Changing a nanobody against flagellar protein FlbD

The target is the bacterial flagellar protein FlbD, or possibly one domain of it.

Target sequence: MICLTHFKGTPFYLNAELIKSVEATPDTVITLVDESKVMVQETPQEVARRVIEYRRALLAGRYEPHSAGA

Starting nanobody, numbered sequentially along the chain like the target: EVQLVESGGGLVQAGGSLGLSCSASGLIFSDYVMGWYRQAPGKQREFVARIFDDGRIKYADTVKGRFTISRDNAKNTVYLQMNSLKPEDTAVYYCSSAYDYDSRYWGQGTLVTVSS

In silico complex, binder last:
């Protein structure tokens, strides 16, 4: 999940794996894989950055030793 | 039917001031985010100013300190006061209303020309 801001300013969490595309015309529109569209306050660059950070966190957790506490 | 009608465009000297207004009909005005966008010839439409239904305001960096957006919910009207105008402010200015992606409307635009 990544945290974004609806165009009107309400925060929400979006499953980053559902994002098909992000573009600004000139406001940012996220197109989801089901073709639904969401306007957000973040720039496409910021959305992309948050997706990358989410993916890095998943990969770090994936390679974490199962018995890391030991 | 939603209609947005801009007015107040015209020719102005650099350093001058101009006030734009936009009258809205066919929507519950107080629920909508109102904004101004502009498009110069051969360029993409760009954001200028936005005033939210809760009163928050945002400006493009290129106009901060020179432009002021306001709204009058009783008159269903949004305004853009433009001061210290520059030739690069020359564009067609568009009024916009938005609730979400599916409830987004545009006016036909008003031309602002700033001569040096």
């Amino acid at each position: 999940m990544i945290c974004l801001t609806h165009f009107k300013g309400t925060p929400f969490y979006l499953n980053a794996e559902l994002i098909k595309s992000v573009e600004a015309t000139p406001d940012t529109v996220i197109t989801l894989v089901d073709e639904s569209k969401v306007m957000v306050q973040e720039t496409p660059q910021e959305v992309a950055r948050r997706v990358i950070e989410y993916r890095r966190a998943l990969l770090a957790g994936r390679y974490e030793p199962h018995s890391a506490g030991a | 039917e939603v209609q947005l009608v801009e007015s107040g465009g015209g020719l102005v000297q650099a350093g001058g001031s101009l006030g734009l207004s936009c009258s809205a009909s066919g929507l519950i005005f107080s629920d909508y985010v109102m904004g101004w966008y502009r498009q110069a010839p051969g360029k993409q439409r760009e954001f200028v100013a936005r005033i939210f239904d809760d009163g928050r305001i945002k400006y493009a960096d290129t106009v901060k300190g020179r432009f002021t957006i306001s709204r009058d919910n009783a008159k269903n009207t949004v305004y853009l006061q433009m001061n210290s105008l520059k030739p690069e402010d020359t564009a067609v200015y568009y009024c916009s209303s938005a609730y979400d992606y599916d409830s987004r409307y545009w006016g036909q635009g008003t031309l602002v020309t700033v001569s040096s």

All structures and effects on binding here are computer predictions, not measurements.

The starting nanobody is the first template, the design a variant is built on and compared with. Its Arg50, in CDR2, rests against target Phe7 and forms a salt bridge with target Asp27. Would Arg50Tyr strengthen the binder's grip?

Prediction: No, it weakens the grip. The variant has no reliable placement on the target, so its contacts are unknown. Tyrosine could plausibly lie against a phenylalanine, but it lacks the positive charge that pairs with Asp27, which may explain the loss.

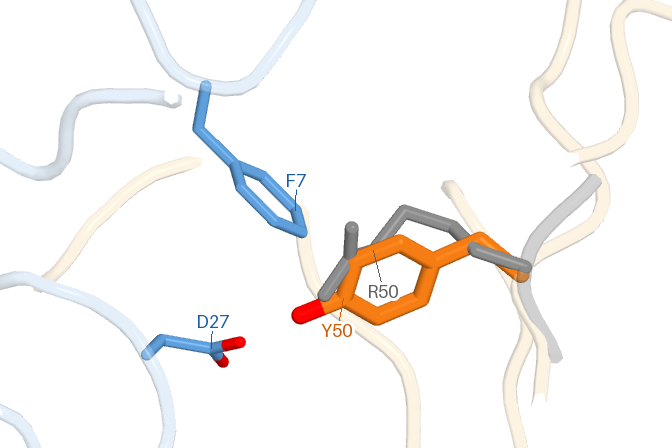
Arg50Tyr near target Phe7 and Asp27, with the old side chain in gray, the new one in orange and target residues in blue. Each close-up shows one of several predicted models, with close polar atoms joined by dashes; a bond that most other predictions lack is treated as absent in the text.

Binder Phe52, also in CDR2, lies against target Lys8 and Gln41. Is Phe52Asp likely to strengthen binding?

Prediction: No, it probably weakens it greatly. No trustworthy complex emerges. Although aspartate could attract the lysine's charged tip, much of a lysine is hydrocarbon chain, and a broad nonpolar ring probably covers that chain better.

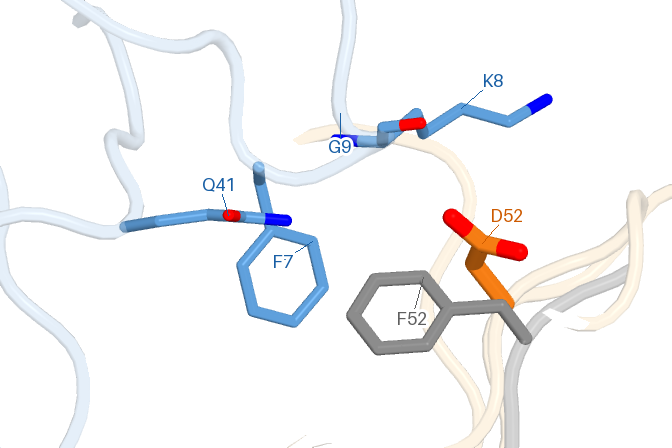
Phe52Asp with target Phe7, Lys8, Gly9 and Gln41.

In the binder's CDR3, Asp100 only grazes target Met39. Does Asp100Met sacrifice binding strength?

Prediction: Yes, strength is sacrificed. The variant's position on the target is uncertain, and so faint an original contact does not explain the drop. Aspartate may help shape the loop or keep a favorable exposure to water.

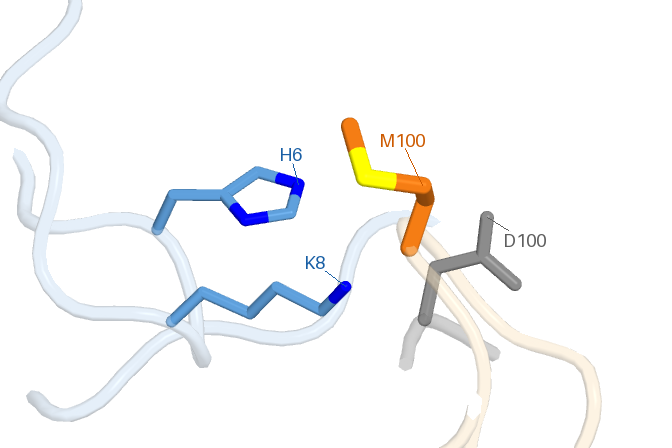
Asp100Met with target His6 and Lys8.

Next along the loop, binder Tyr101 sits against target Val29, Lys37 and Met39. Is Tyr101Leu worth making?

Prediction: Probably not; binding is expected to fall. The modelled arrangement is too doubtful to show new contacts. Leucine keeps the nonpolar character, but it is shorter and branched, and may not span the patch that the flat ring covers.

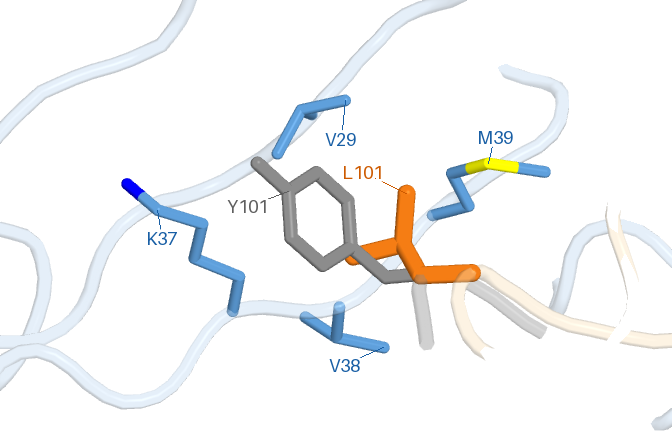
Tyr101Leu with target Val29, Lys37, Val38 and Met39.

Binder Arg104, in CDR3, makes its own salt bridge with target Asp27. In what direction, if any, would Arg104Asp move binding?

Prediction: Sharply downward. The variant finds no convincing fit. Reversing the charge removes a partner for Asp27 and could set two negative groups near each other, turning attraction into repulsion.

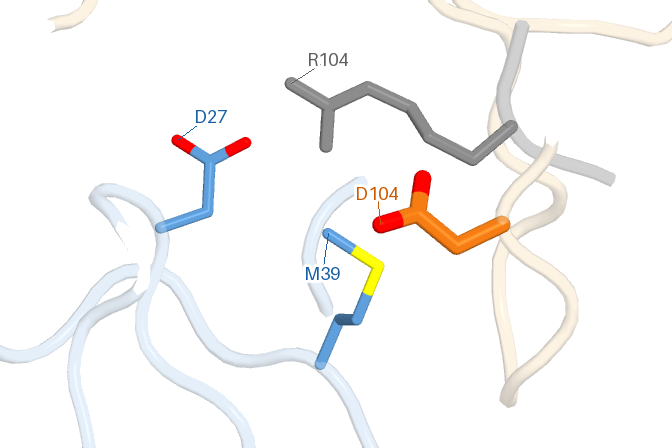
Arg104Asp with target Asp27 and Met39.

Binder Tyr101, on target Val29, Lys37 and Met39, can also be exchanged for a neutral polar residue. Would Tyr101Gln tighten the hold on the target?

Prediction: No, it loosens the hold. Where the glutamine would settle is unclear. Its amide can form hydrogen bonds, but it offers valine and methionine little nonpolar surface. As with leucine, the missing ring is a likely cause.

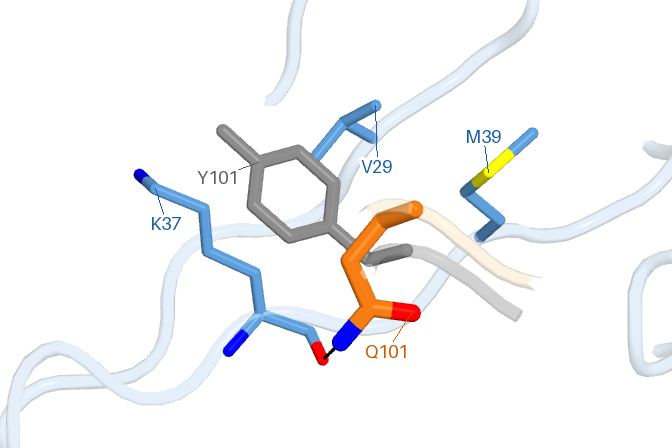
Tyr101Gln with target Val29, Lys37 and Met39.

In CDR1, binder Val33 nestles against target Phe7 and Lys8. Is Val33Phe likely to improve binding?

Prediction: No, it probably weakens it by a wide margin. The two proteins cannot be placed together with confidence. Both side chains are nonpolar, so size and shape are the suspects: a ring may crowd a space that valine already fills.

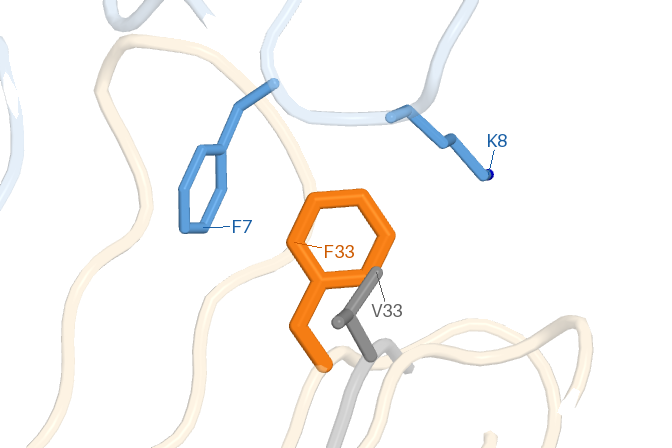
Val33Phe with target Phe7 and Lys8.

Consider a long, positively charged side chain in place of binder Tyr101, which touches target Val29, Lys37 and Met39. Does Tyr101Lys cost binding strength?

Prediction: Yes, strength is lost. No dependable binding geometry results. A flexible chain is probably a poor substitute for the rigid ring, and its charge could also be unwelcome beside target Lys37.

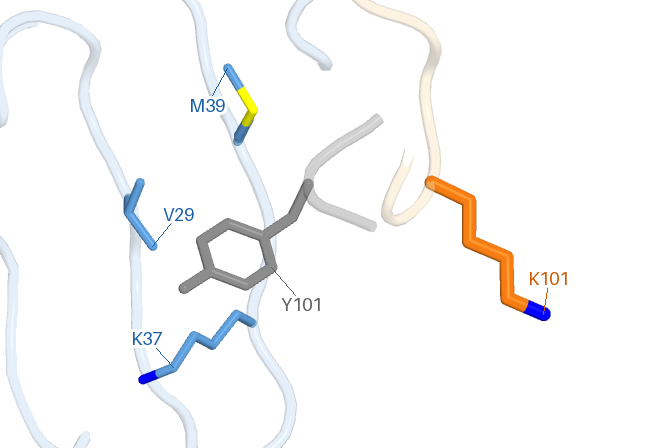
Tyr101Lys laid onto the template's pose, with target Val29, Lys37 and Met39.

Binder Asp100, with its faint touch on target Met39, could instead become a branched nonpolar residue. Is Asp100Leu worthwhile?

Prediction: Probably not; a drop in binding is expected. The complex is again poorly defined, and the contacts offer no explanation. With methionine and leucine both faring worse, the position seems to prefer something small or polar, perhaps for the loop's own sake.

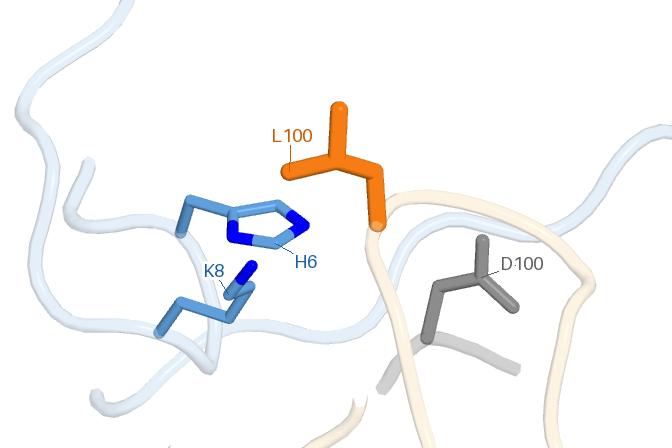
Asp100Leu with target His6 and Lys8.

Threonine has nearly the shape of binder Val33, the residue tucked against target Phe7 and Lys8. Which way, if at all, would Val33Thr move binding?

Prediction: Downward. The variant lacks a credible bound position. Trading a methyl for a hydroxyl may leave a polar group against nonpolar surface with no hydrogen-bond partner. Together with the phenylalanine variant, this suggests that the site needs a residue both compact and nonpolar.

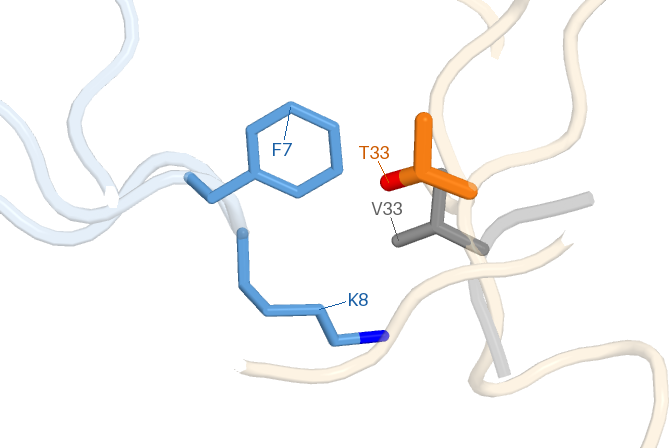
Val33Thr with target Phe7 and Lys8.

The patch under binder Tyr101 includes the positively charged target Lys37, alongside Val29 and Met39. Would Tyr101Glu strengthen the grip?

Prediction: No, it weakens it. The placement is too uncertain to say whether a salt bridge forms. Nonpolar, neutral polar, positive and negative replacements have now all lost ground, which points to the size and flatness of tyrosine more than to charge.

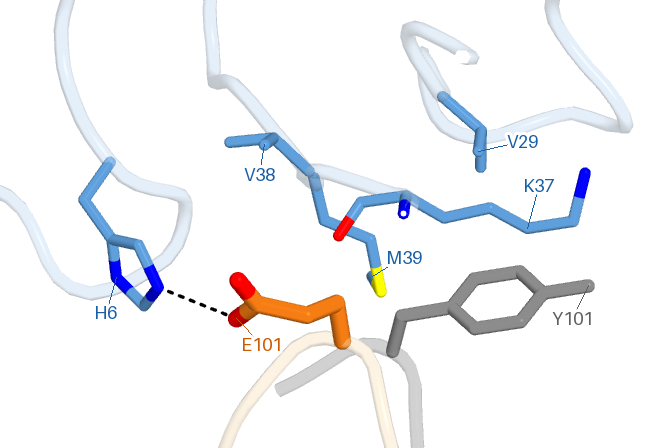
Tyr101Glu with target His6, Val29, Lys37, Val38 and Met39.

Binder Asp53, in CDR2, forms a salt bridge with target Lys8. Is Asp53Asn likely to make binding stronger?

Prediction: No, it probably makes it weaker. The new contacts cannot be read with any assurance. Asparagine keeps almost the same size and can still hydrogen bond, so the missing negative charge is the simplest explanation.

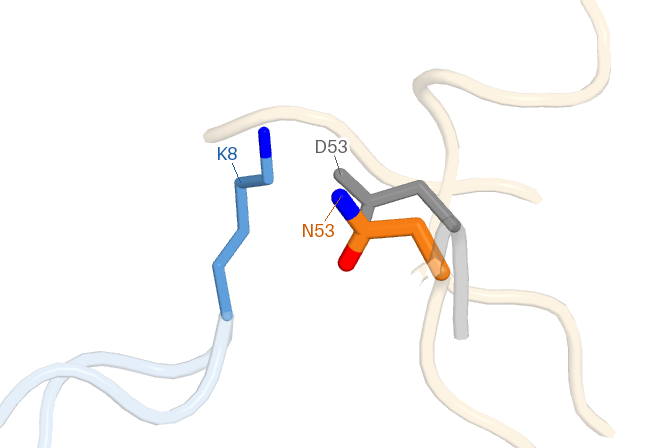
Asp53Asn with target Lys8.

Binder Tyr99, in CDR3, leans on target Lys8. Does Tyr99Leu give up binding strength?

Prediction: No, strength improves. Leu99 leans on the same lysine, so the contacts alone do not account for the gain. A smaller nonpolar side chain may fit more easily along the lysine's hydrocarbon stem, or let the loop settle better. This variant becomes the template, and Tyr99Leu is carried forward.

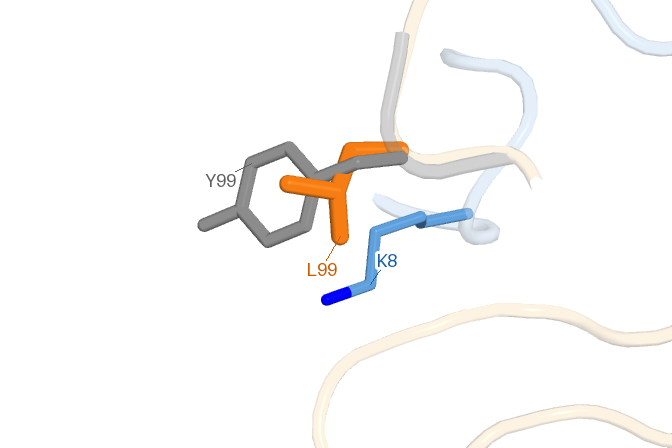
Tyr99Leu with target Lys8.

In the template's CDR2, Arg56 donates a hydrogen bond to the backbone of target Lys8. Is Arg56Glu worth it?

Prediction: Not for binding; little change is expected. Glu56 makes no lasting contact with the target. Since the hydrogen bond disappears at no clear cost, it probably contributes little, perhaps because water can take its place. The template keeps Arg56.

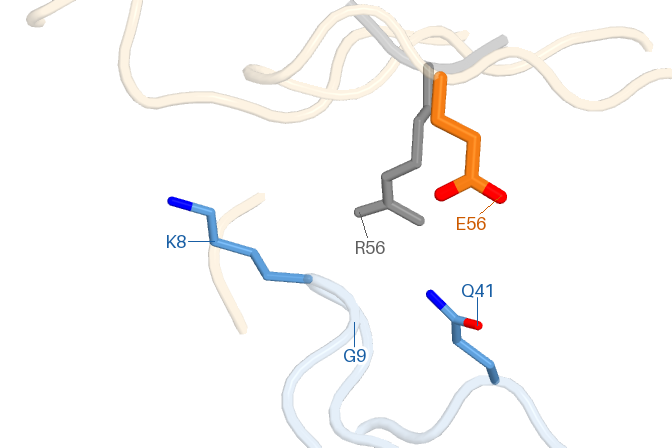
Arg56Glu with target Lys8, Gly9 and Gln41.

Binder Arg104 pairs with target Asp27, and lysine carries the same charge. In what direction, if any, would Arg104Lys shift binding?

Prediction: Downward. Lys104 keeps the salt bridge and also touches target Met39, but the interface rearranges. Binder Asp53 now lies against target Lys8, binder Ala98 against target Met39, and binder Asp100 against target His6. Meanwhile, binder Leu99 leaves target Lys8, and binder Tyr101 loses target Val29 and Lys37.

The new contacts apparently do not make up for the lost ones. Keeping the charge costs less than reversing it did, yet arginine's longer reach and flat, forked tip may be needed to hold CDR3 in place.

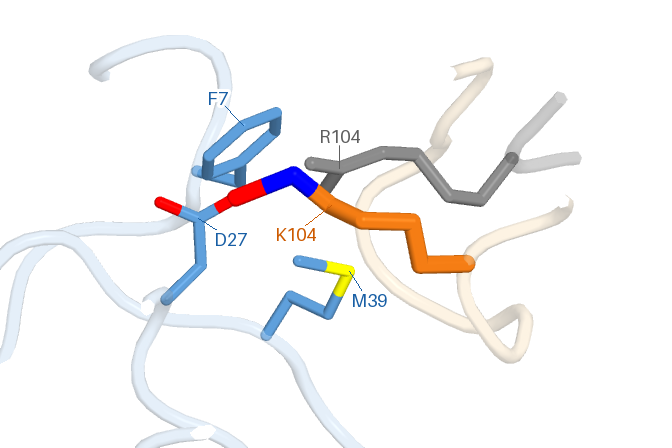
Arg104Lys with target Phe7, Asp27 and Met39.

Binder Asp102, in CDR3, has no consistent contact with the target. Would Asp102Tyr strengthen the binder's grip?

Prediction: Yes, it strengthens binding. Tyr102 lies against target Lys37 and forms a hydrogen bond with its backbone, while neighboring binder Tyr101 keeps its contacts. Lys37 sits in a strand, and the larger residue probably helps by reaching surface and a backbone group that aspartate left unused. This variant becomes the template.

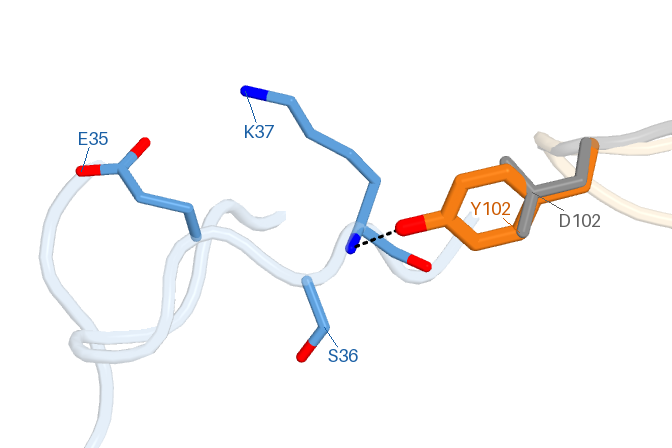
Asp102Tyr with target Glu35, Ser36 and Lys37.

The best design overall is Tyr99Leu/Asp102Tyr. It is predicted to bind far better than the starting nanobody, although its modelled interface is only moderately certain.

Final sequence: EVQLVESGGGLVQAGGSLGLSCSASGLIFSDYVMGWYRQAPGKQREFVARIFDDGRIKYADTVKGRFTISRDNAKNTVYLQMNSLKPEDTAVYYCSSALDYYSRYWGQGTLVTVSS

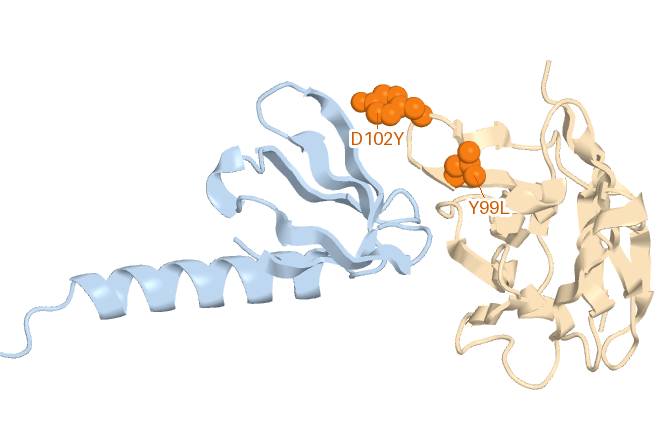
The whole final complex, with the target in pale blue, the binder in pale orange and the side chains changed by Tyr99Leu/Asp102Tyr as orange spheres.

What does this target want from a binder? Around the loop bearing target Phe7 and Lys8, the predictions favor snug nonpolar packing with a matching charge. That means a compact valine at binder position 33, phenylalanine at 52, leucine in preference to tyrosine at 99, and aspartate at 53 to meet the lysine's tip. Binder Asp31 and Ala98 also touch this loop but are untested, while the hydrogen bond from binder Arg56 appears dispensable.

At target Asp27, the predictions favor arginine at both binder positions 50 and 104. The binder's framework residue Tyr37, also untested, adds a hydrogen bond there and rests on target Pro26 and Asp27. On the strand surface formed by target Val29, Lys37 and Met39, they favor aromatic rings: tyrosine at binder position 101 to span the patch, and another at 102 to engage Lys37 and its backbone.

The predictions argue against removing or reversing the charges that face target Lys8 and Asp27, and even against lysine at binder position 104. They also disfavor extra bulk or polarity at binder position 33, larger nonpolar residues at 100, and giving up the rings at 52 and 101, even for a charge that looks complementary to a nearby lysine.